# Side-chain preferences of a minibinder against a four-helix bundle protein

The target was a four-helix bundle protein from the FCB group of bacteria, or possibly one domain of it. Its binding site ran along a helical face, with an isoleucine-rich patch at one end, a polar middle and a cluster of charged residues at the other end.

Target sequence: MTHKDLEVYKLSLDLVEEIYSLTKDFPSSENYGLTSQLRRAAVSLPSNIAEGSSRGSTKDFIRFLNIASGSLSEVETQLIIAERIGYVAFPDTLKNNINSIQKMLYRLKQALTKKIND

Starting sequence of the 94-residue minibinder: SLPTVEEAAKRARKRARKAARDFRAGKISLEELLEILSRLQSKFRRVQSRALRALSDSDSDSDSDSSEESEAKAEEAMFAERQKLHKEIEEIVR

Predicted complex (target, then binder):
């Protein structure tokens, strides 16, 4: 099974598309601020899932999933910031998608950790 | 790298709380507060990412000795520090 078959990877690509769509309307003053930070954090999510899955070590996979989890947390906080500033309403559908990805990463990490301990 | 990640997390939380206090006191604007919080989070994420990648790229033997247990504890501590910082920033921006 490759990372392409992982549901969490597929959902993370959908998140990237949504973040690029949402940030299109941010003011140009944010080009090197929130827009850049959000897009980089979003892209880092699927990138680290893919890198971890290709490394051939369960321990390495978990480490890259932890990096991916940090990127997802940054996306969530940066979206709250953007909403507080008034650039975007943080849609419930996006909140639900982020929550789903968070749960999938947690469960995948738990399953991999059990594998190491077996 | 353990002192670097833990120290970075503690500094980020301290700076986040100071920025929140300064905002409430009218010393900085909402935009300044949010810029500070955004930069603190991005910086910490990069520090943690570097530390975790260093563990993966290391060829130090960690198979079945105390070194492997120390790495597991370090990773768990990094995760805990990330969660603490995330929650503190989220509460400030909420």
């Amino acid at each position: 099974m490759t990372h392409k078959d992982l549901e969490v990877y597929k959902l993370s690509l959908d998140l990237v598309e949504e973040i690029y769509s949402l940030t299109k309307d941010f003011p140009s003053s944010e080009n090197y601020g929130l827009t850049s930070q959000l897009r980089r954090a979003a892209v880092s999510l699927p990138s680290n899932i893919a890198e971890g899955s290709s490394r051939g070590s369960t321990k390495d996979f978990i480490r890259f999933l932890n990096i991916a989890s940090g990127s997802l947390s940054e996306v969530e906080t940066q979206l709250i910031i953007a909403e507080r500033i008034g650039y975007v309403a943080f849609p419930d559908t996006l909140k639900n998608n982020i929550n789903s990805i968070q749960k999938m990463l947690y469960r995948l990490k738990q399953a991999l950790t059990k594998k190491i301990n077996d | 790298s353990l002192p670097t990640v833990e120290e970075a997390a503690k500094r980020a939380r301290k700076r986040a709380r100071k920025a929140a206090r300064d905002f409430r006191a009218g010393k900085i604007s909402l935009e300044e507060l949010l810029e500070i919080l955004s930069r603190l989070q991005s910086k910490f994420r990069r520090v943690q990412s570097r530390a975790l990648r260093a563990l993966s790229d290391s060829d130090s033997d960690s198979d079945s000795d105390s070194s492997e247990e120390s790495e597991a504890k370090a990773e768990e501590a990094m995760f805990a520090e990330r969660q603490k910082l995330h929650k503190e920033i989220e509460e400030i921006v909420r």

The binder met this face with its second and third helices, and each round tested one mutation on the best design so far. All structures and binding effects described here were computed rather than measured.

## The isoleucine patch and its rim

The first round introduced L34E in the binder's second helix, where leucine had rested against target I81 and I85. Predicted binding suffered. The complex could not be modelled with confidence, but a charge was probably a poor substitute for leucine on this nonpolar surface.

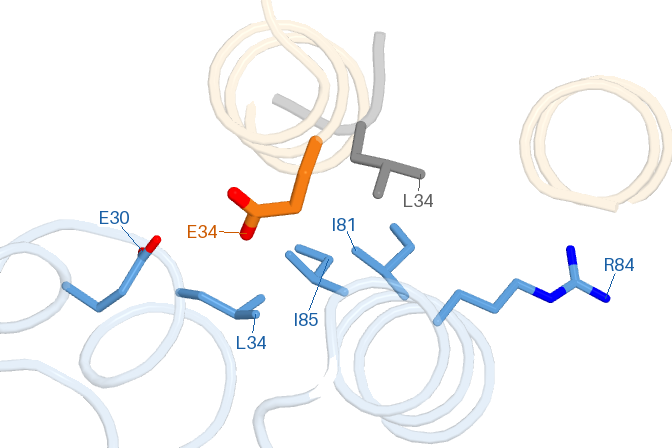
L34E near target E30, L34, I81, R84 and I85, with the old side chain in gray, the new one in orange and target residues in blue. Only one of the repeated predictions is pictured each time, with dashes for its possible hydrogen bonds; the text goes by what most predictions agree on, which may be fewer bonds.

E90L replaced a third-helix glutamate that had touched target I80 and lain close to the like charge of E76. Modelled binding improved greatly, and the mutation was carried forward. The leucine only grazed target T77 and I80, so the gain probably owed more to relief of repulsion than to packing by the new side chain.

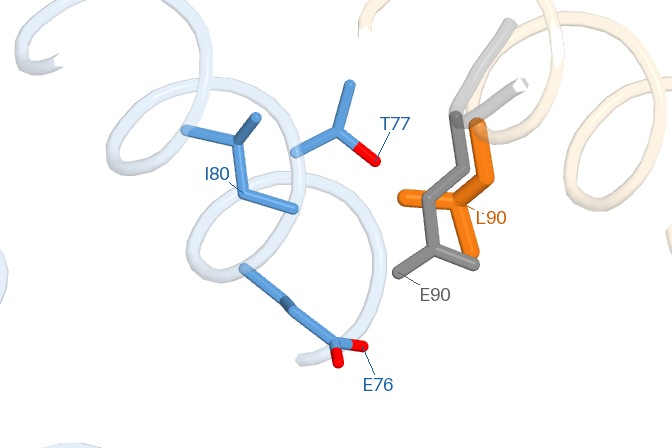
E90L beside target E76, T77 and I80.

L34R put a positive charge in place of the binder leucine that lay on target I81 and I85. In terms of predicted binding, this was a large step backward. Again no reliable pose emerged, though the failure of both charges suggested that the patch required a nonpolar partner.

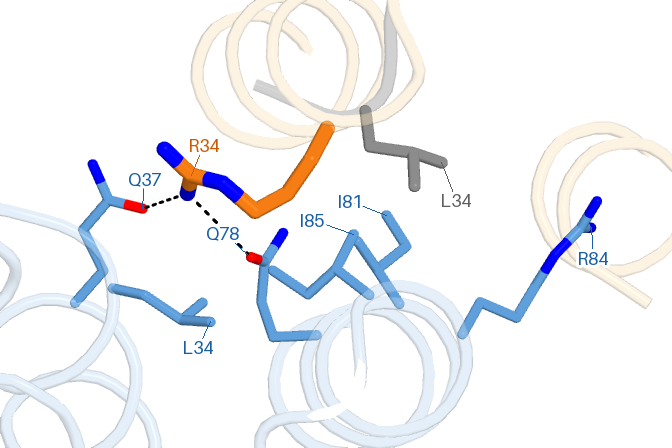
L34R among target L34, Q37, Q78, I81, R84 and I85.

## The charged end and the polar middle

E75D shortened a third-helix side chain that had formed a salt bridge with target R63. The variant was predicted to bind worse. Aspartate kept the bridge and packed against that arginine, so the contacts offered no clear explanation; the shorter reach may have imposed a poorer geometry.

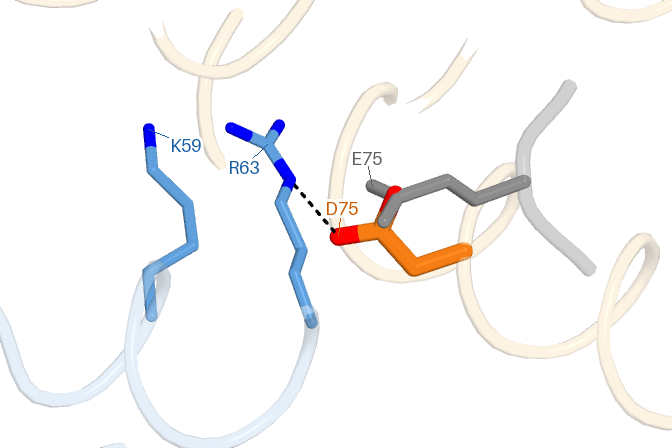
E75D with target K59 and R63.

S38R enlarged a second-helix serine that had hydrogen-bonded to target Q37 and Q78. Computed binding suffered. Arginine still bonded to Q37 but merely leaned on Q78, while binder L34 and V93 lost contact with target I85 and I81, respectively. Its bulk may have loosened the neighbouring nonpolar packing.

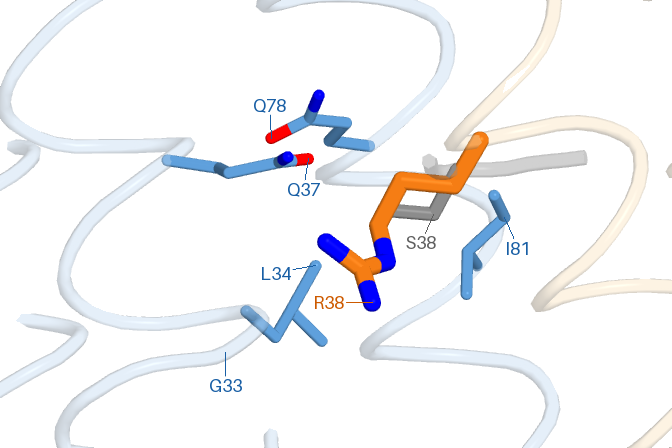
S38R among target G33, L34, Q37, Q78 and I81.

One turn along, S42D replaced a serine hydrogen-bonded to target E74. Predicted binding remained comparable, and serine was retained. The aspartate touched target Q37 and formed a salt bridge with R40, but also approached the negative E74, so attraction and repulsion plausibly cancelled.

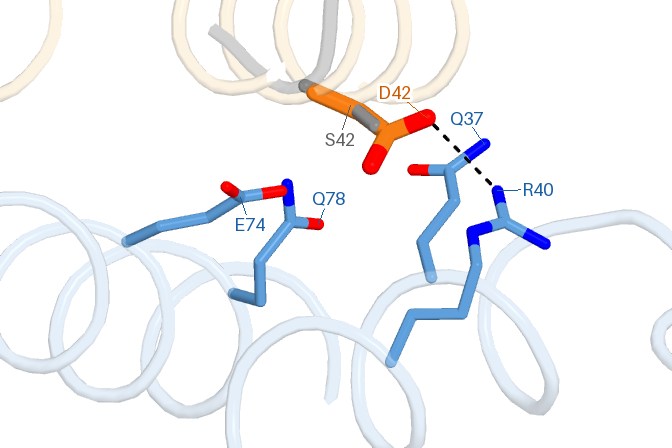
S42D with target Q37, R40, E74 and Q78.

## The two ends of the site

E31K reversed the charge of a second-helix residue that had only brushed target I85. In terms of expected binding, it was an improvement, and it joined the best design so far. Lysine settled against I85, probably through the hydrocarbon part of its side chain. Its charge may also have suited a region where binder E35 now lay near target E30.

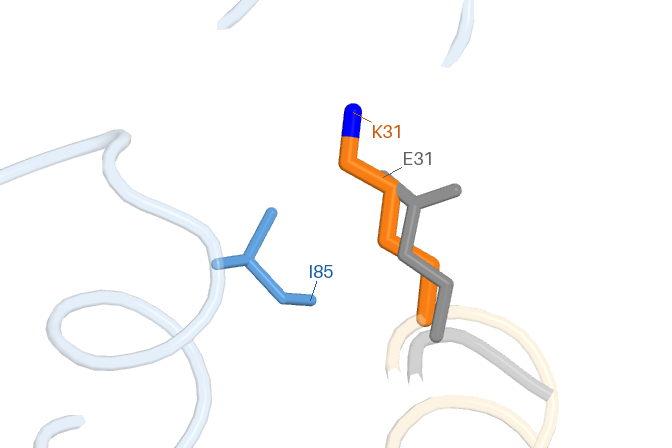
E31K next to target I85.

L34S placed a small polar residue where the binder's leucine had spanned target I81 and I85. The variant bound worse in the prediction. Serine reached only I81, and binder K31 left I85 and paired with target E30. As with the charged replacements, the loss of nonpolar coverage was the likely cause.

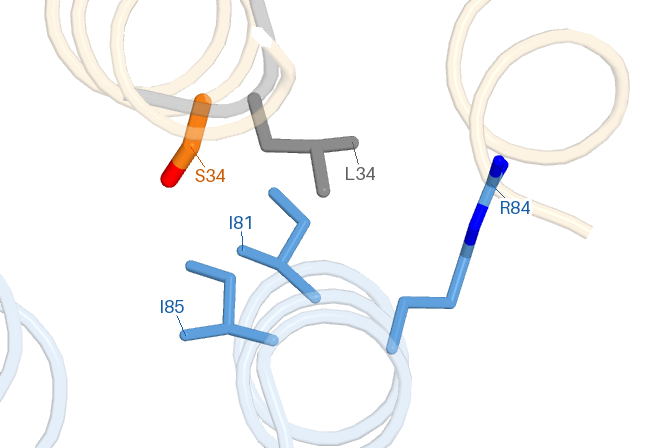
L34S facing target I81, R84 and I85.

E75Y exchanged the glutamate paired with target R63 for an aromatic residue. Predicted binding suffered severely. Tyrosine lay against R63 without a salt bridge, and binder R53 lost its hydrogen bond to target N48. Together with E75D, this suggested that the position needed both the charge and the length of glutamate.

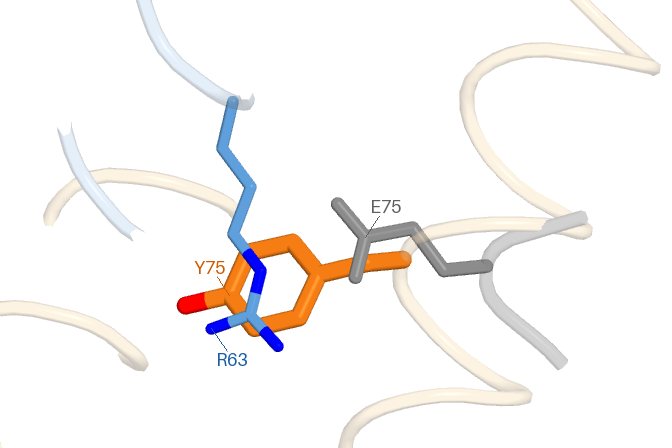
E75Y beside target R63.

## The surfaces around target Q37 and D60

R39M altered a second-helix arginine that had made only glancing contact with target Q37. Modelled binding deteriorated. Methionine touched Q37 just as lightly, leaving no local explanation, although contacts disappeared elsewhere, including those of binder K31 with target I85 and binder R45 with target A41.

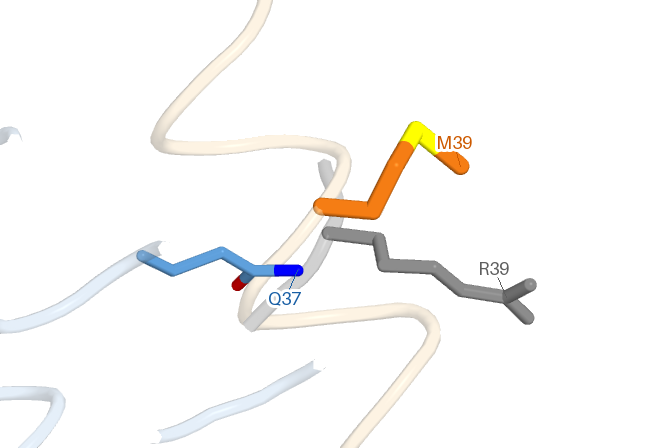
R39M near target Q37.

S56T added a methyl group to a second-helix serine that had hydrogen-bonded to target D60 and R63. For predicted binding, this was a step backward. Threonine bonded to target R55 instead and only packed against D60, suggesting that the branched side chain could not place its hydroxyl as serine had.

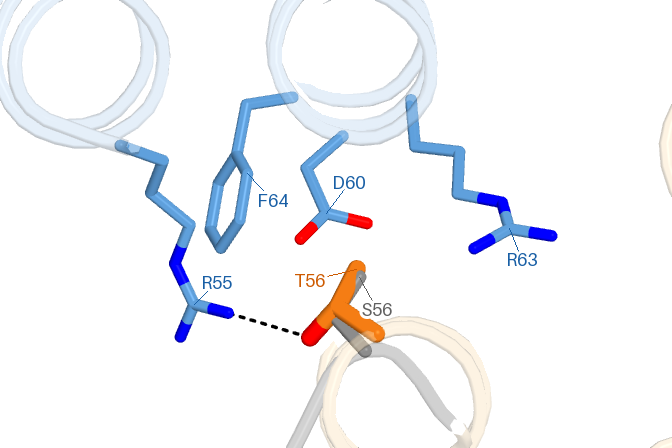
S56T among target R55, D60, R63 and F64.

R39L returned to the binder arginine at the fringe of target Q37. This variant was computed to bind worse. Leucine scarcely reached Q37, while binder L52, S56 and D59 all lost interactions with target R63. Both nonpolar replacements thus hinted at an indirect, perhaps electrostatic, role for the binder's arginine.

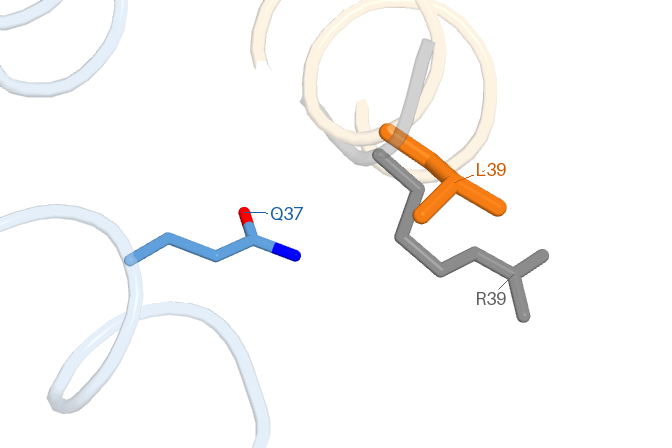
R39L near target Q37.

## The flanks of the site and its centre

L90K put a positive charge where the binder's leucine had by then come to rest on target T77. Predicted binding improved, and the lysine was carried forward. It formed a salt bridge with target E76 and packed against I80. The order of preference, lysine over leucine over glutamate, was consistent with a position governed by the charge of E76.

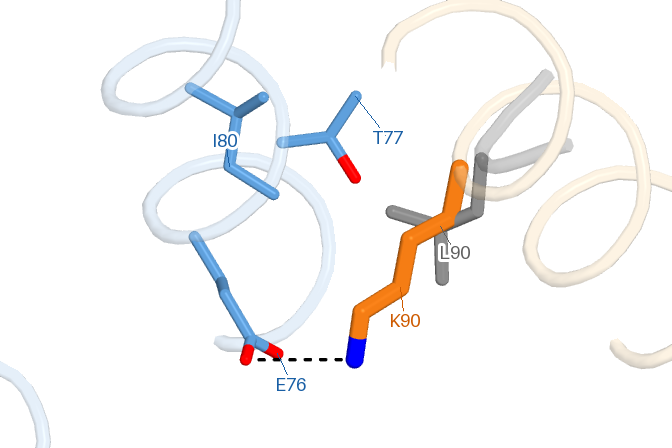
L90K with target E76, T77 and I80.

S56D introduced an acid in place of the serine bonded to target D60 and R63. Computed binding deteriorated sharply. Aspartate paired with target R55, and binder R53 lost its contacts with target N48, E51 and F64. Repulsion from D60 may have displaced this end of the binder, at a cost the new salt bridge could not repay.

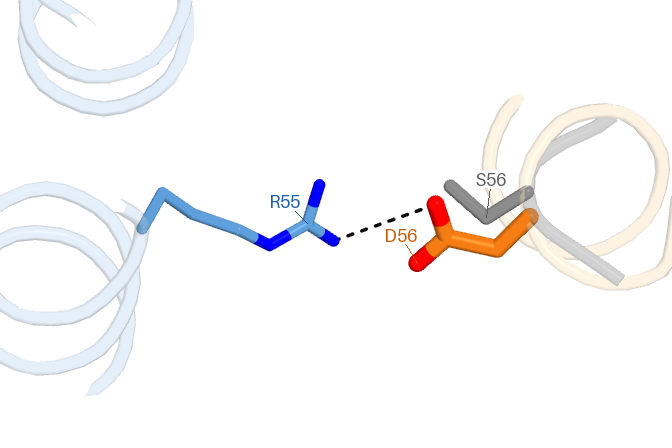
S56D near target R55, with the old binder superimposed on the new pose.

S38A removed the hydroxyl from the serine bonded to target Q37 and Q78. In terms of predicted binding, it was neither a gain nor a loss, and serine stayed. Alanine packed against Q78 and made a backbone hydrogen bond with it. Set beside S38R, this implied that small size mattered more than the hydroxyl.

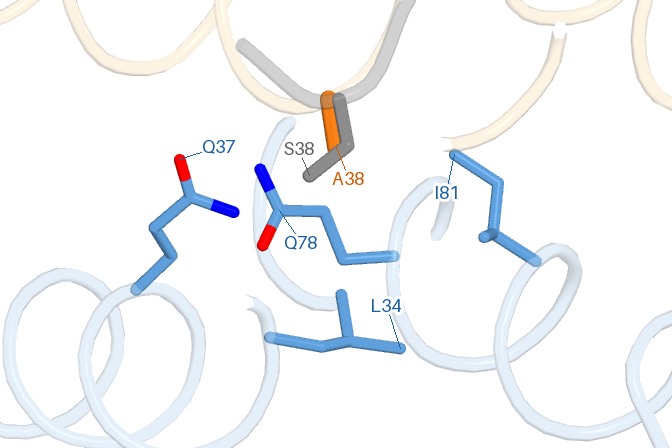
S38A among target L34, Q37, Q78 and I81.

V93L lengthened a third-helix valine that had sat on target I80 and I81 and made a backbone hydrogen bond to R84. The variant was expected to bind worse. Leucine preserved all these contacts, but distant binder residues L52 and S56 lost interactions with target R63. The extra bulk may have shifted how the helices lay on the target.

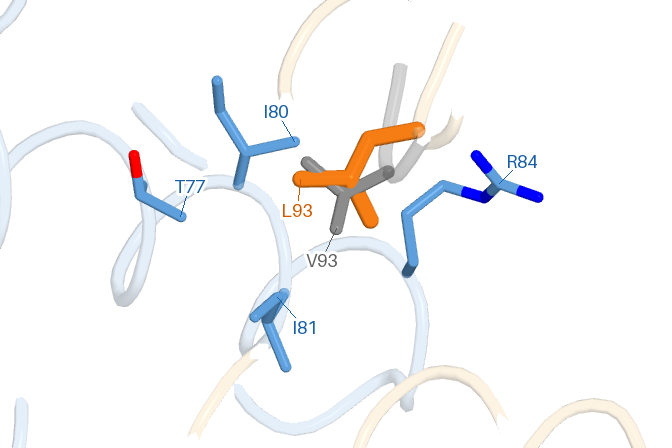
V93L facing target T77, I80, I81 and R84.

A72E added a charge at a third-helix position that had made no consistent contact with the target. Predicted binding was essentially unaffected, and the mutation was not kept. The glutamate formed a salt bridge with target K59 while binder D59 and E71 lost theirs, so the lysine appeared simply to have changed partners.

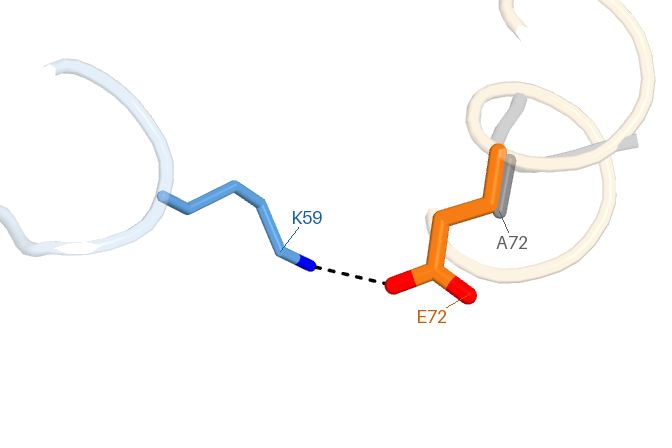
A72E beside target K59.

## The interface as a whole

The best design overall carried E31K and E90K, the latter reached by way of leucine. Its interface was modelled with confidence, and it was predicted to bind far better than the starting design.

Final sequence: SLPTVEEAAKRARKRARKAARDFRAGKISLKELLEILSRLQSKFRRVQSRALRALSDSDSDSDSDSSEESEAKAEEAMFAERQKLHKEIKEIVR

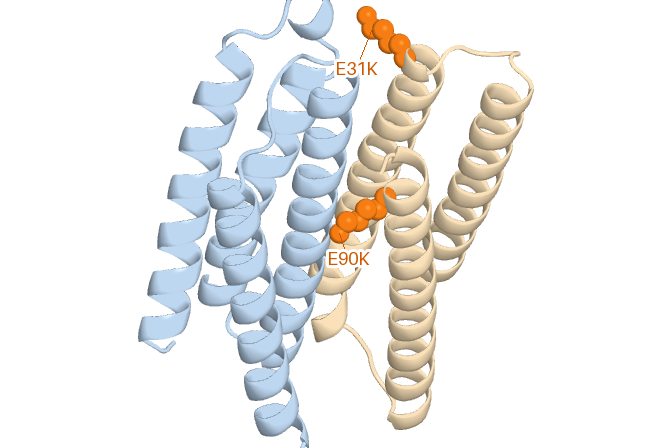
The final complex, with the target in pale blue, the binder in pale orange and the side chains that differ from the start as orange spheres.

At the isoleucine patch, the predictions favored nonpolar residues of the appropriate size: leucine at binder position 34, against target I81 and I85, and valine rather than leucine at 93. On the rim they favored lysines, at 31 to lie against target I85 and at 90 to pair with target E76. In the polar middle, they preferred a small residue at binder position 38 and arginine over methionine or leucine at 39, while 42 accepted serine or aspartate.

At the charged end, the models favored serine at binder position 56, bonded to target D60 and R63, and glutamate at 75, paired with the same arginine. Binder R45, R53 and D57 formed salt bridges with target E74, E51 and R55, respectively, although their importance was not tested by mutation.

The predictions argued most strongly against arginine at binder position 34, an acid at 56 or 90, and tyrosine at 75. They also gave little reason to add a salt bridge that brought a like charge close or displaced an existing pair.